A binding site built mostly from helices poses a problem of mixed chemistry. Its nonpolar side chains need close-fitting cover, while the polar and charged groups between them need new partners once water is displaced. Here the site belonged to a bacterial carboxymuconolactone decarboxylase family protein, and the binder was a 120-residue nanobody. All structures and binding effects were computed rather than measured, and may be mistaken.

Target sequence: MPNKRYQQGLETMKQIHGGQAGENLINNLGEICPQITTLIIEWGFGKIMQNKVVDLKTRELAYIASLMTLGNALPQLQAHVEAALRIGATREEVIEIMTQTALCTGFPTAINAFIAVKPLLTKE

Starting nanobody: EVQLVESGGGLVQAGGSLRLSCAASGFSISDSITTWYRQAPGKEREWVAAILSDGRTNYADSVKGRFTISRDNSKNTVYLQMNSLKPEDTAVYYCNVLRILGFAFNEKYWGQGTQVTVSS

A model of the two together, with the target as the first chain:
């Protein structure tokens, strides 16, 4: 039975990360960890990301800062840098957020983060 | 089986053109990021061009205006059109695909490489 929150989660995932993002997640993790897969789609994208107090661009920039700080979430950082660009953040805004976040993470974490997203941010 | 196969390399004179292909099988390249890298003998691998999941493209300064990356989702293939080739473009060219998985680019695939040789 389709859940409205789950369906909204799939649609939000499509908007932010592309049309295959949800399908690929389900196909790769859905059998092994169905509860986590459902929580990502339904709770993460279908409920939490539907809040509107902070606009989507500002939230994506905040996710970038948080993921960069973790240091072990480079695949997620790459996806959210691309998501930020897809929803209208500029290259300069992403670079500025990462630069500001480096004040908190220090150089090794910041350098690794910039290197991981370099192809997404190189101009022209 | 999941594969990336580069093709289209060869020997060409300076000023000439080549079109490289990166054909994917076993997965769809739609919503993926595809990046071309190259590695000349005795040098480190360097980034050349990328096409993002939404079709936005980025290029290294050394190839801007000469190379064009494109994607054909119906053929599951990414192309690198290389014009005005120079001897310094001589390298093995590799394609790399990052596949989106929910909210992460968790799957990374590399091709075997295709040789490009530009003679003066």
């Amino acid at each position: 039975m389709p859940n409205k929150r789950y369906q909204q989660g799939l649609e939000t995932m499509k908007q932010i990360h592309g049309g295959q993002a949800g399908e690929n997640l389900i196909n790769n993790l859905g059998e092994i960890c169905p509860q986590i897969t459902t929580l990502i789609i339904e709770w993460g994208f279908g409920k939490i990301m539907q809040n509107k107090v902070v606009d989507l661009k500002t939230r994506e920039l905040a996710y970038i800062a948080s993921l960069m700080t973790l240091g072990n979430a480079l695949p997620q950082l790459q996806a959210h840098v691309e998501a930020a660009l897809r929803i209208g953040a500029t290259r300069e805004e992403v670079i500025e957020i990462m630069t500001q976040t480096a004040l908190c993470t220090g150089f090794p974490t910041a350098i690794n983060a910039f290197i991981a997203v370099k192809p997404l941010l190189t101009k022209e | 089986e999941v594969q990336l196969v580069e093709s289209g390399g060869g020997l060409v004179q300076a000023g000439g053109s080549l079109r490289l292909s990166c054909a994917a099988s076993g997965f769809s390249i739609s919503d993926s990021i595809t990046t071309w890298y190259r590695q000349a003998p005795g040098k480190e691998r360097e980034w050349v061009a990328a096409i993002l999941s939404d079709g936005r493209t980025n290029y290294a300064d050394s190839v801007k205006g000469r190379f064009t990356i494109s994607r054909d989702n119906s053929k599951n293939t990414v192309y690198l059109q290389m014009n005005s080739l120079k001897p310094e473009d001589t390298a093995v060219y590799y394609c790399n695909v990052l596949r989106i998985l929910g909210f992460a680019f968790n799957e990374k695939y590399w091709g075997q490489g295709t040789q490009v040789t530009v003679s003066s």

Residues are numbered sequentially along each chain, without an antibody numbering scheme. Substitutions always refer to the binder, whose three variable loops are CDR1, CDR2 and CDR3. Each mutant was made from the best design so far, the working design, and compared with it. The starting nanobody had no reliably predicted position on the target.

## Mutant 1

Under p.Asp31Asn, predicted affinity for the target went down. The substitution removed a negative charge from CDR1 while preserving the size of the side chain. Neither version docked convincingly, so no contact could account for the decline, and Asp31 was retained.

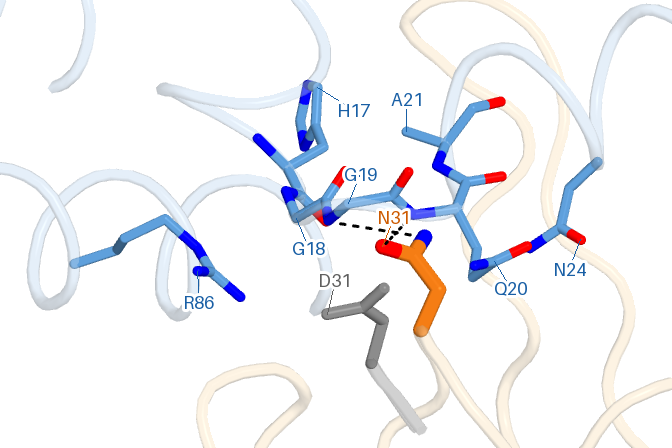
The p.Asp31Asn site near target His17 to Ala21, with the old side chain in gray, the new one in orange and target residues in blue. Throughout, dashed lines are the polar contacts of just the one model drawn; a bond that most other predictions lack is treated as absent in the text.

## Mutant 2

For predicted binding, p.Leu98Glu + p.Phe103Asn was detrimental. Two hydrophobic CDR3 side chains became polar, one of them charged. Such groups are generally costlier to bury, but the binding geometry remained uncertain and neither substitution could be blamed individually. Both were discarded.

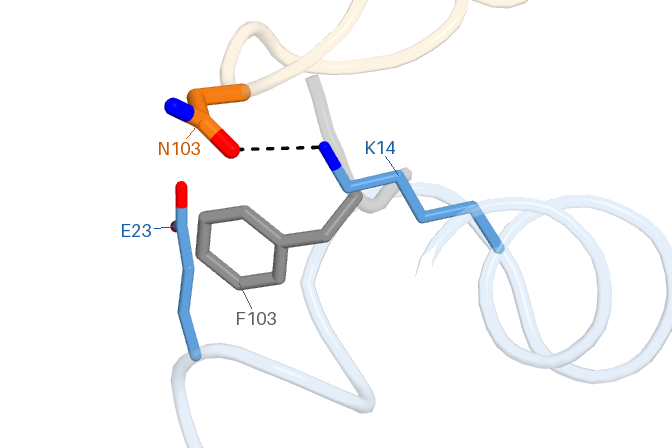
The p.Phe103Asn site with target Lys14 and Glu23, the previous binder superimposed on the new pose.

## Mutant 3

For p.Lys108Trp, computed binding was lower. A flexible, positively charged CDR3 side chain gave way to a large aromatic one, yet the nanobody still found no well-defined position. The loss had no structural explanation, and Lys108 stayed.

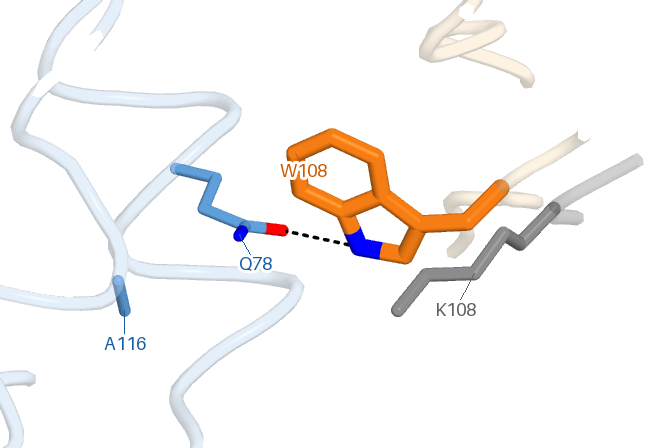
The p.Lys108Trp site with target Gln78 and Ala116.

## Mutant 4

Next to the working design, the p.Ile100Met variant was predicted to bind worse. Methionine kept this CDR3 position nonpolar but replaced a branched side chain with a more flexible one. Again there was no dependable interface to interpret, and the starting sequence remained the working design.

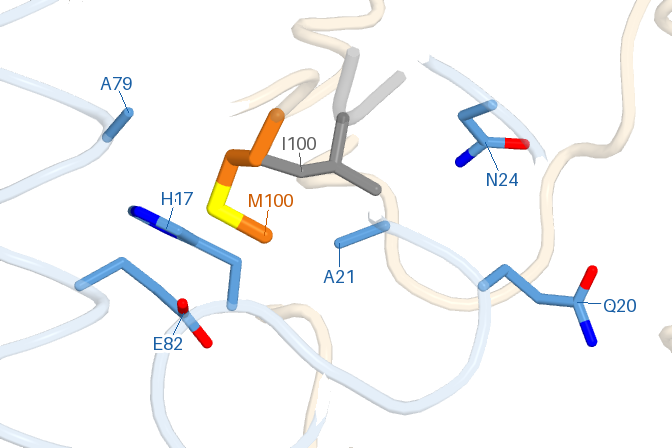
The p.Ile100Met site with target residues including His17, Asn24 and Ala79.

## Mutant 5

In terms of modelled binding, p.Asn106Ala made the binder superior to the working design. A credible complex now emerged, in which Ala106 of CDR3 rested against target Pro75. A proline ring offers a nonpolar surface and no hydrogen bond donor, so a methyl group plausibly suited it better than an amide. This mutant became the working design.

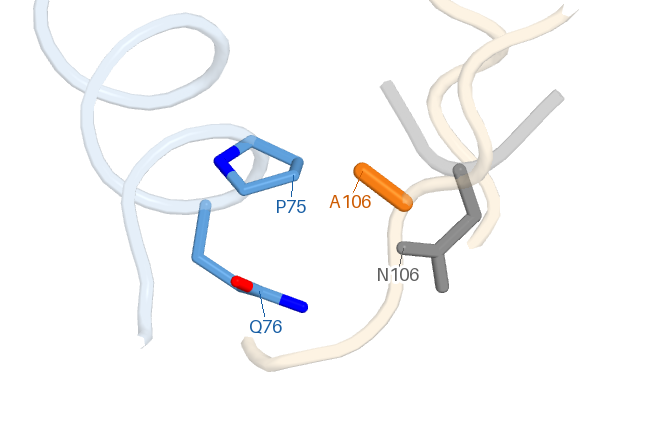
The p.Asn106Ala site with target Pro75 and Gln76.

## Mutant 6

Under p.Ser53Asp + p.Phe103Leu, predicted affinity fell sharply. In the working design, Ser53 of CDR2 had hydrogen bonded to target Glu82 and Arg86, engaging Glu82 through its backbone as well. Phe103 of CDR3 had lain against target Phe45, Met49, Tyr63 and His80, with a backbone hydrogen bond to His80.

The mutant no longer docked reliably. Aspartate may have been repelled by Glu82, and leucine may have fitted the aromatic patch poorly, but the two effects could not be separated. The pair was rejected.

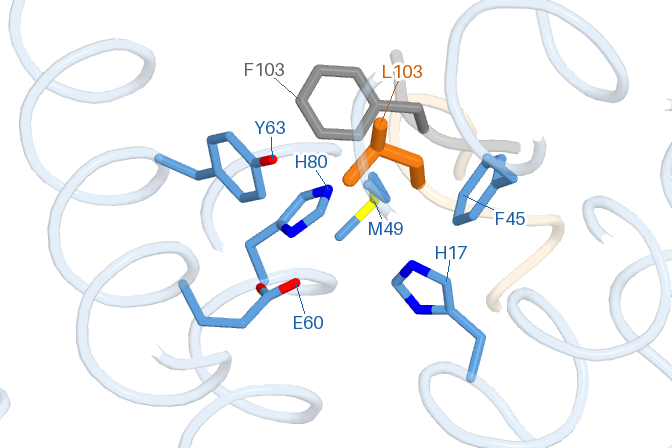
The p.Phe103Leu site with target residues including Phe45, Met49, Tyr63 and His80.

## Mutant 7

For predicted binding, p.Thr35Ile was beneficial. This CDR1 position touched target Pro119 both before and after the substitution. Isoleucine kept the branched shape of threonine but replaced its hydroxyl with hydrocarbon, probably a better match for the proline ring. Elsewhere, binder Leu52 reached target Thr122, while framework Trp47 lost contact with target Lys118. Ile35 was carried forward.

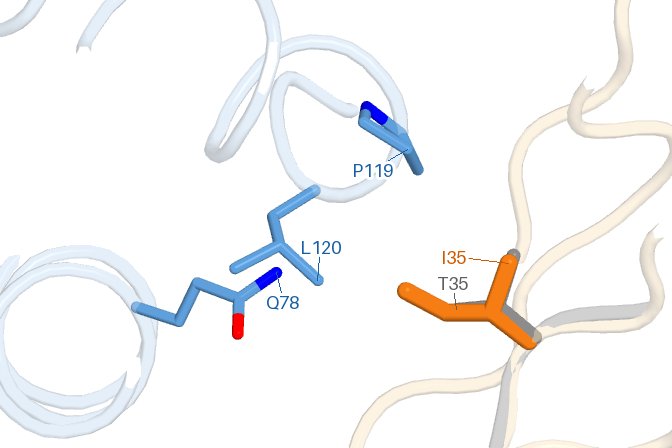
The p.Thr35Ile site with target Gln78, Pro119 and Leu120.

## Mutant 8

For p.Ser28Thr, computed binding was about steady. Ser28 of CDR1 had only grazed target Gln20, and threonine made no consistent contact, suggesting a peripheral position. Binder Trp47 regained target Lys118, while binder Asp31 lost a hydrogen bond to the Gln20 backbone. The substitution was not adopted.

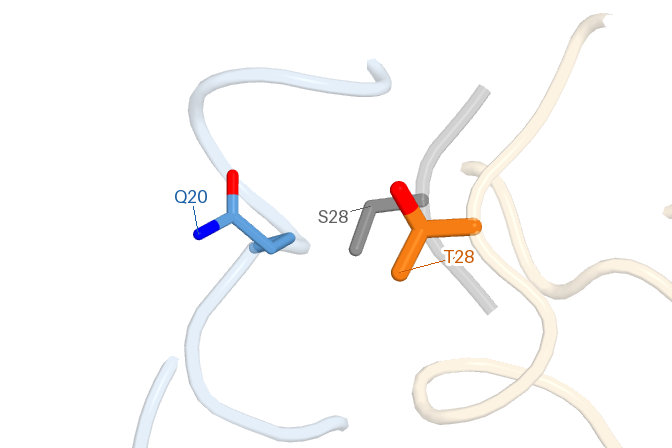
The p.Ser28Thr site with target Gln20.

## Mutant 9

Next to the working design, the p.Leu101Gly + p.Lys108Trp variant was predicted to bind better. Both substitutions lay in CDR3. Leu101 had pressed against target Asn24, Leu25 and Asn28 and shared a backbone hydrogen bond with Leu25, whereas glycine merely brushed that region. Lys108 had touched only target Pro75, but tryptophan spread across Leu74, Pro75 and Gln78 and hydrogen bonded to Gln78.

An indole supplies both a broad nonpolar face and an NH donor, which seemed to suit this patch. Binder Ser28, Arg99 and Ala106 also gained contacts with target Gln20, Asn24 and Gln76, respectively, although binder Leu52 left Thr122. Tryptophan alone had been unfavorable in mutant 3, so any benefit presumably depended on the established pose or the accompanying glycine. Both substitutions were kept.

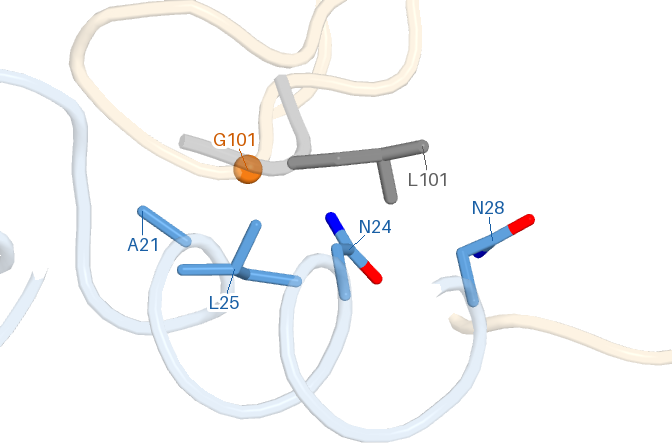
The p.Leu101Gly site with target Ala21, Asn24, Leu25 and Asn28.

## Mutant 10

In terms of modelled binding, p.Phe103Tyr left the binder roughly on par with the working design. Tyrosine preserved the contact with target Phe45 and the backbone hydrogen bond to His80, but no longer packed against Tyr63 or His80. Its hydroxyl found no partner. Full coverage of this aromatic patch apparently mattered little, and Phe103 stayed.

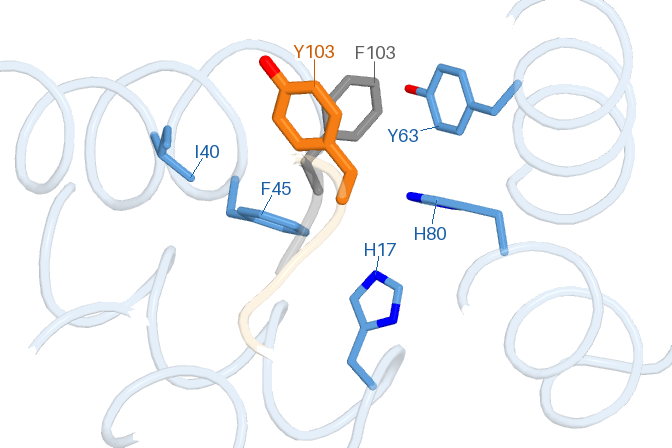
The p.Phe103Tyr site with target residues including Phe45, Tyr63 and His80.

## Mutant 11

Under p.Asp31Asn, now tested in a docked binder, predicted affinity held about steady. Asp31 had touched target Gly18 and Gln20 and hydrogen bonded to the backbone of Gly19 and Gln20. Asparagine, which can donate as well as accept, kept these interactions and added a bond to the His17 backbone. However, binder Ser28 lost its contact with Gln20, and binder Arg99 its hydrogen bond to target Asn24, perhaps offsetting the gain. The working design was unchanged.

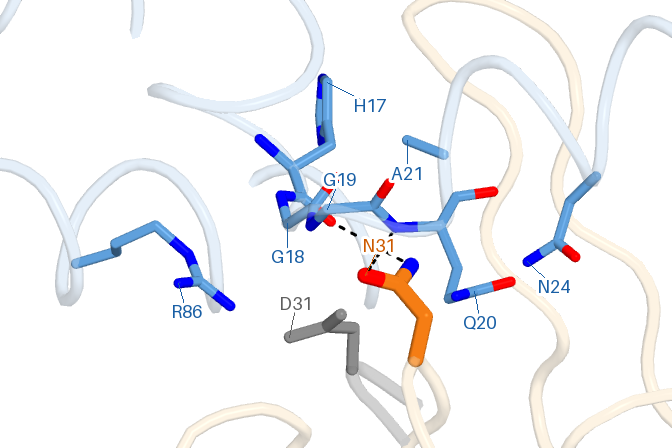
The p.Asp31Asn site with target residues including His17, Gly18, Gly19 and Gln20.

## Mutant 12

For predicted binding, p.Ile100Gln + p.Phe103Gly was beneficial. Glutamine kept the contact of Ile100 with target Ala79 and its backbone hydrogen bond to Asn24, but gave up packing on His17. Glycine surrendered the aromatic contacts of Phe103 and its bond to target His80, leaving only glancing contacts.

Meanwhile, the backbone of binder Gly102 formed a hydrogen bond to target His17, and binder Asp54 no longer lay near the like charge of target Glu82, although Arg99 lost its bond to Asn24. A more flexible CDR3 may have allowed a better overall fit, but neither substitution was tested alone. Both entered the working design.

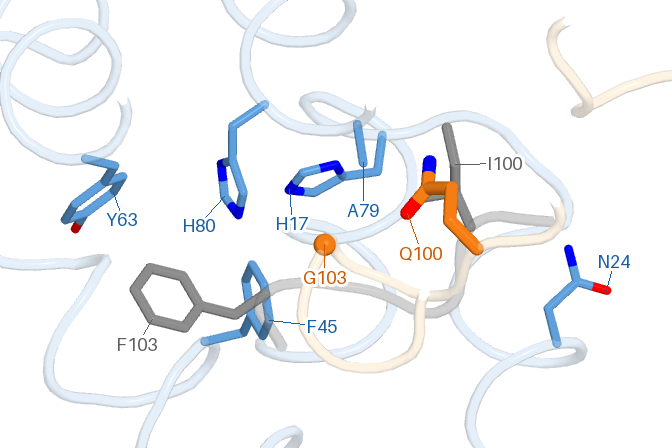
The p.Ile100Gln + p.Phe103Gly sites with target His17, Asn24, Phe45, Tyr63, Ala79 and His80.

## Mutant 13

For p.Leu98Ile + p.Phe105Leu, computed binding was lower. In CDR3, Leu98 had spanned target Pro75, Gln78 and Ala79, whereas isoleucine reached only Gln78. Leucine at 105 kept the phenylalanine's contacts with target Asn28 and Leu29 and added Leu25.

Binder Asn58 and Ala104 lost hydrogen bonds to target Leu120 and Gln76, respectively, and Asp54 again approached target Glu82. New contacts from binder Leu52 and Arg56 evidently did not compensate. Both substitutions preserved hydrophobicity, so shape was the likelier problem, though the responsible position was unresolved. Neither was kept.

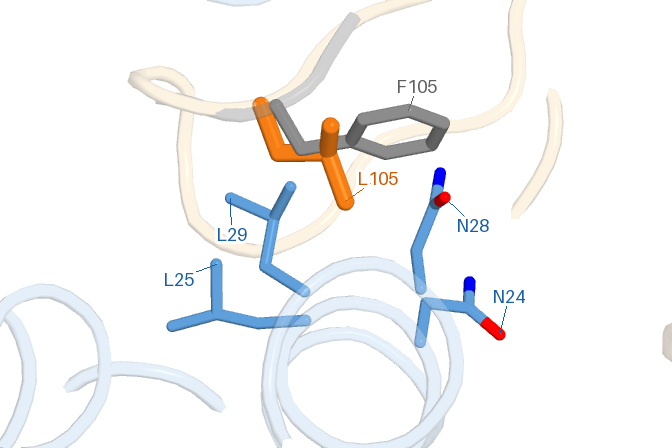
The p.Phe105Leu site with target Asn24, Leu25, Asn28 and Leu29.

## Mutant 14

Next to the working design, the p.Asp31Asn + p.Arg99Asn variant was predicted to bind better. Asp31 had by now engaged only target Gln20. Asparagine hydrogen bonded to the backbone of His17, Gly19 and Gln20 and packed against Gly18 and Gln20. In CDR3, Arg99 had hydrogen bonded to target Asn28, while the shorter asparagine only skimmed Asn24 and Asn28.

The amide at 31 appeared well matched to the exposed backbone of the target loop. Yet it had been unfavorable in mutant 1 and neutral in mutant 11, so the gain may have required the remodelled CDR3 or come from removing the arginine. Both substitutions were carried forward.

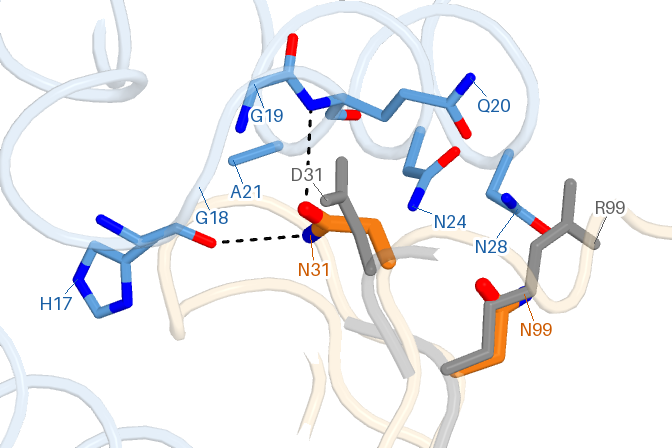
The p.Asp31Asn + p.Arg99Asn sites with target His17 to Ala21, Asn24 and Asn28.

## Mutant 15

In terms of modelled binding, p.Gly103Phe + p.Trp108Asn made the binder inferior to the working design. Phenylalanine recovered its packing on target Phe45, Tyr63 and His80 and its backbone bond to His80. Asparagine at 108 still hydrogen bonded to target Gln78, but lacked the tryptophan's packing on Leu74, Pro75, Gln78 and Ala116.

Binder Gln100 and Gly102 also lost their hydrogen bonds to target His17, and binder Lys64 came near the like charge of target Lys123. Other contacts shifted around target Leu121 and Thr122. Loss of the indole surface, disturbance of the loop, or both could have explained the decline. The pair was discarded.

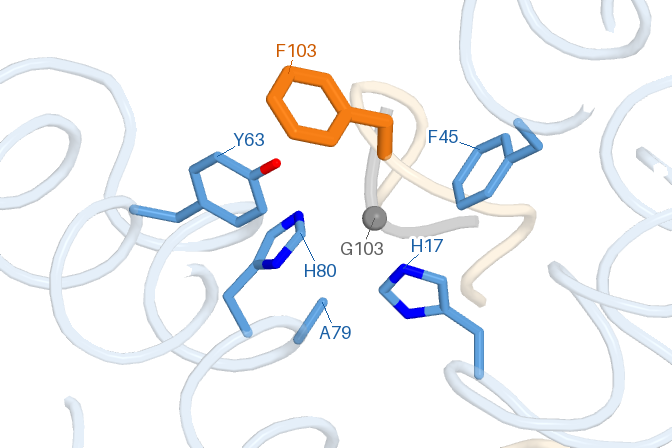
The p.Gly103Phe site with target His17, Phe45, Tyr63, Ala79 and His80.

## What the target favored

Mutant 14 was the best design overall, with a confidently modelled interface and far better predicted binding than the start. It carried p.Asp31Asn + p.Thr35Ile + p.Arg99Asn + p.Ile100Gln + p.Leu101Gly + p.Phe103Gly + p.Asn106Ala + p.Lys108Trp.

Final nanobody: EVQLVESGGGLVQAGGSLRLSCAASGFSISNSITIWYRQAPGKEREWVAAILSDGRTNYADSVKGRFTISRDNSKNTVYLQMNSLKPEDTAVYYCNVLNQGGGAFAEWYWGQGTQVTVSS

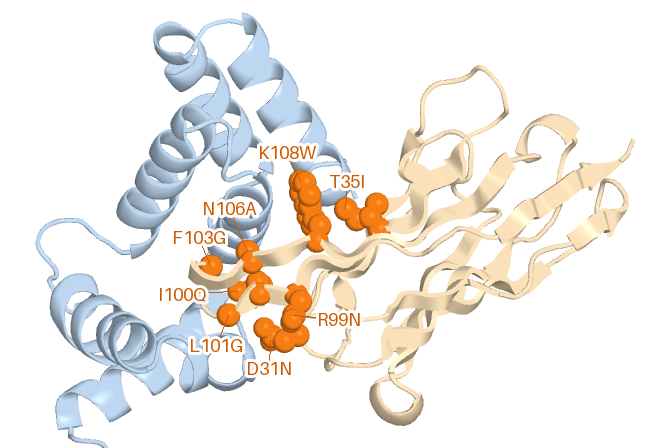
The final complex, with the target in pale blue, the binder in pale orange and side chains that differ from the start as orange spheres.

The predictions favored nonpolar cover for two target prolines. Around Pro75, the binder used a small alanine at 106, leucine at 98 and a broad tryptophan at 108. Pro119 was covered by Ile35, Trp47 and Ala50. Of these, Ala106 and Ile35 had the clearest support, since each improved predicted binding on its own. Binder Ile33 and Leu52 added packing on target Glu82 and Leu120, and Phe105 on Asn28 and Leu29.

At polar parts of the site, the models favored uncharged hydrogen bonding groups: binder Asn31 for the target backbone from His17 to Gln20, Ser53 for Glu82 and Arg86, Asn58 for the Pro119 backbone, and Gln100 with the Gly102 backbone for His17. Glycines at 101 and 103 belonged to favored combinations despite giving up contacts, so filling the target's aromatic patch appeared unnecessary.

The predictions argued against like charges near target Glu82 or Lys123, altering the hydrophobic shapes at binder positions 98 and 105, and trading the tryptophan at 108 for a small polar residue, although each warning came from paired substitutions.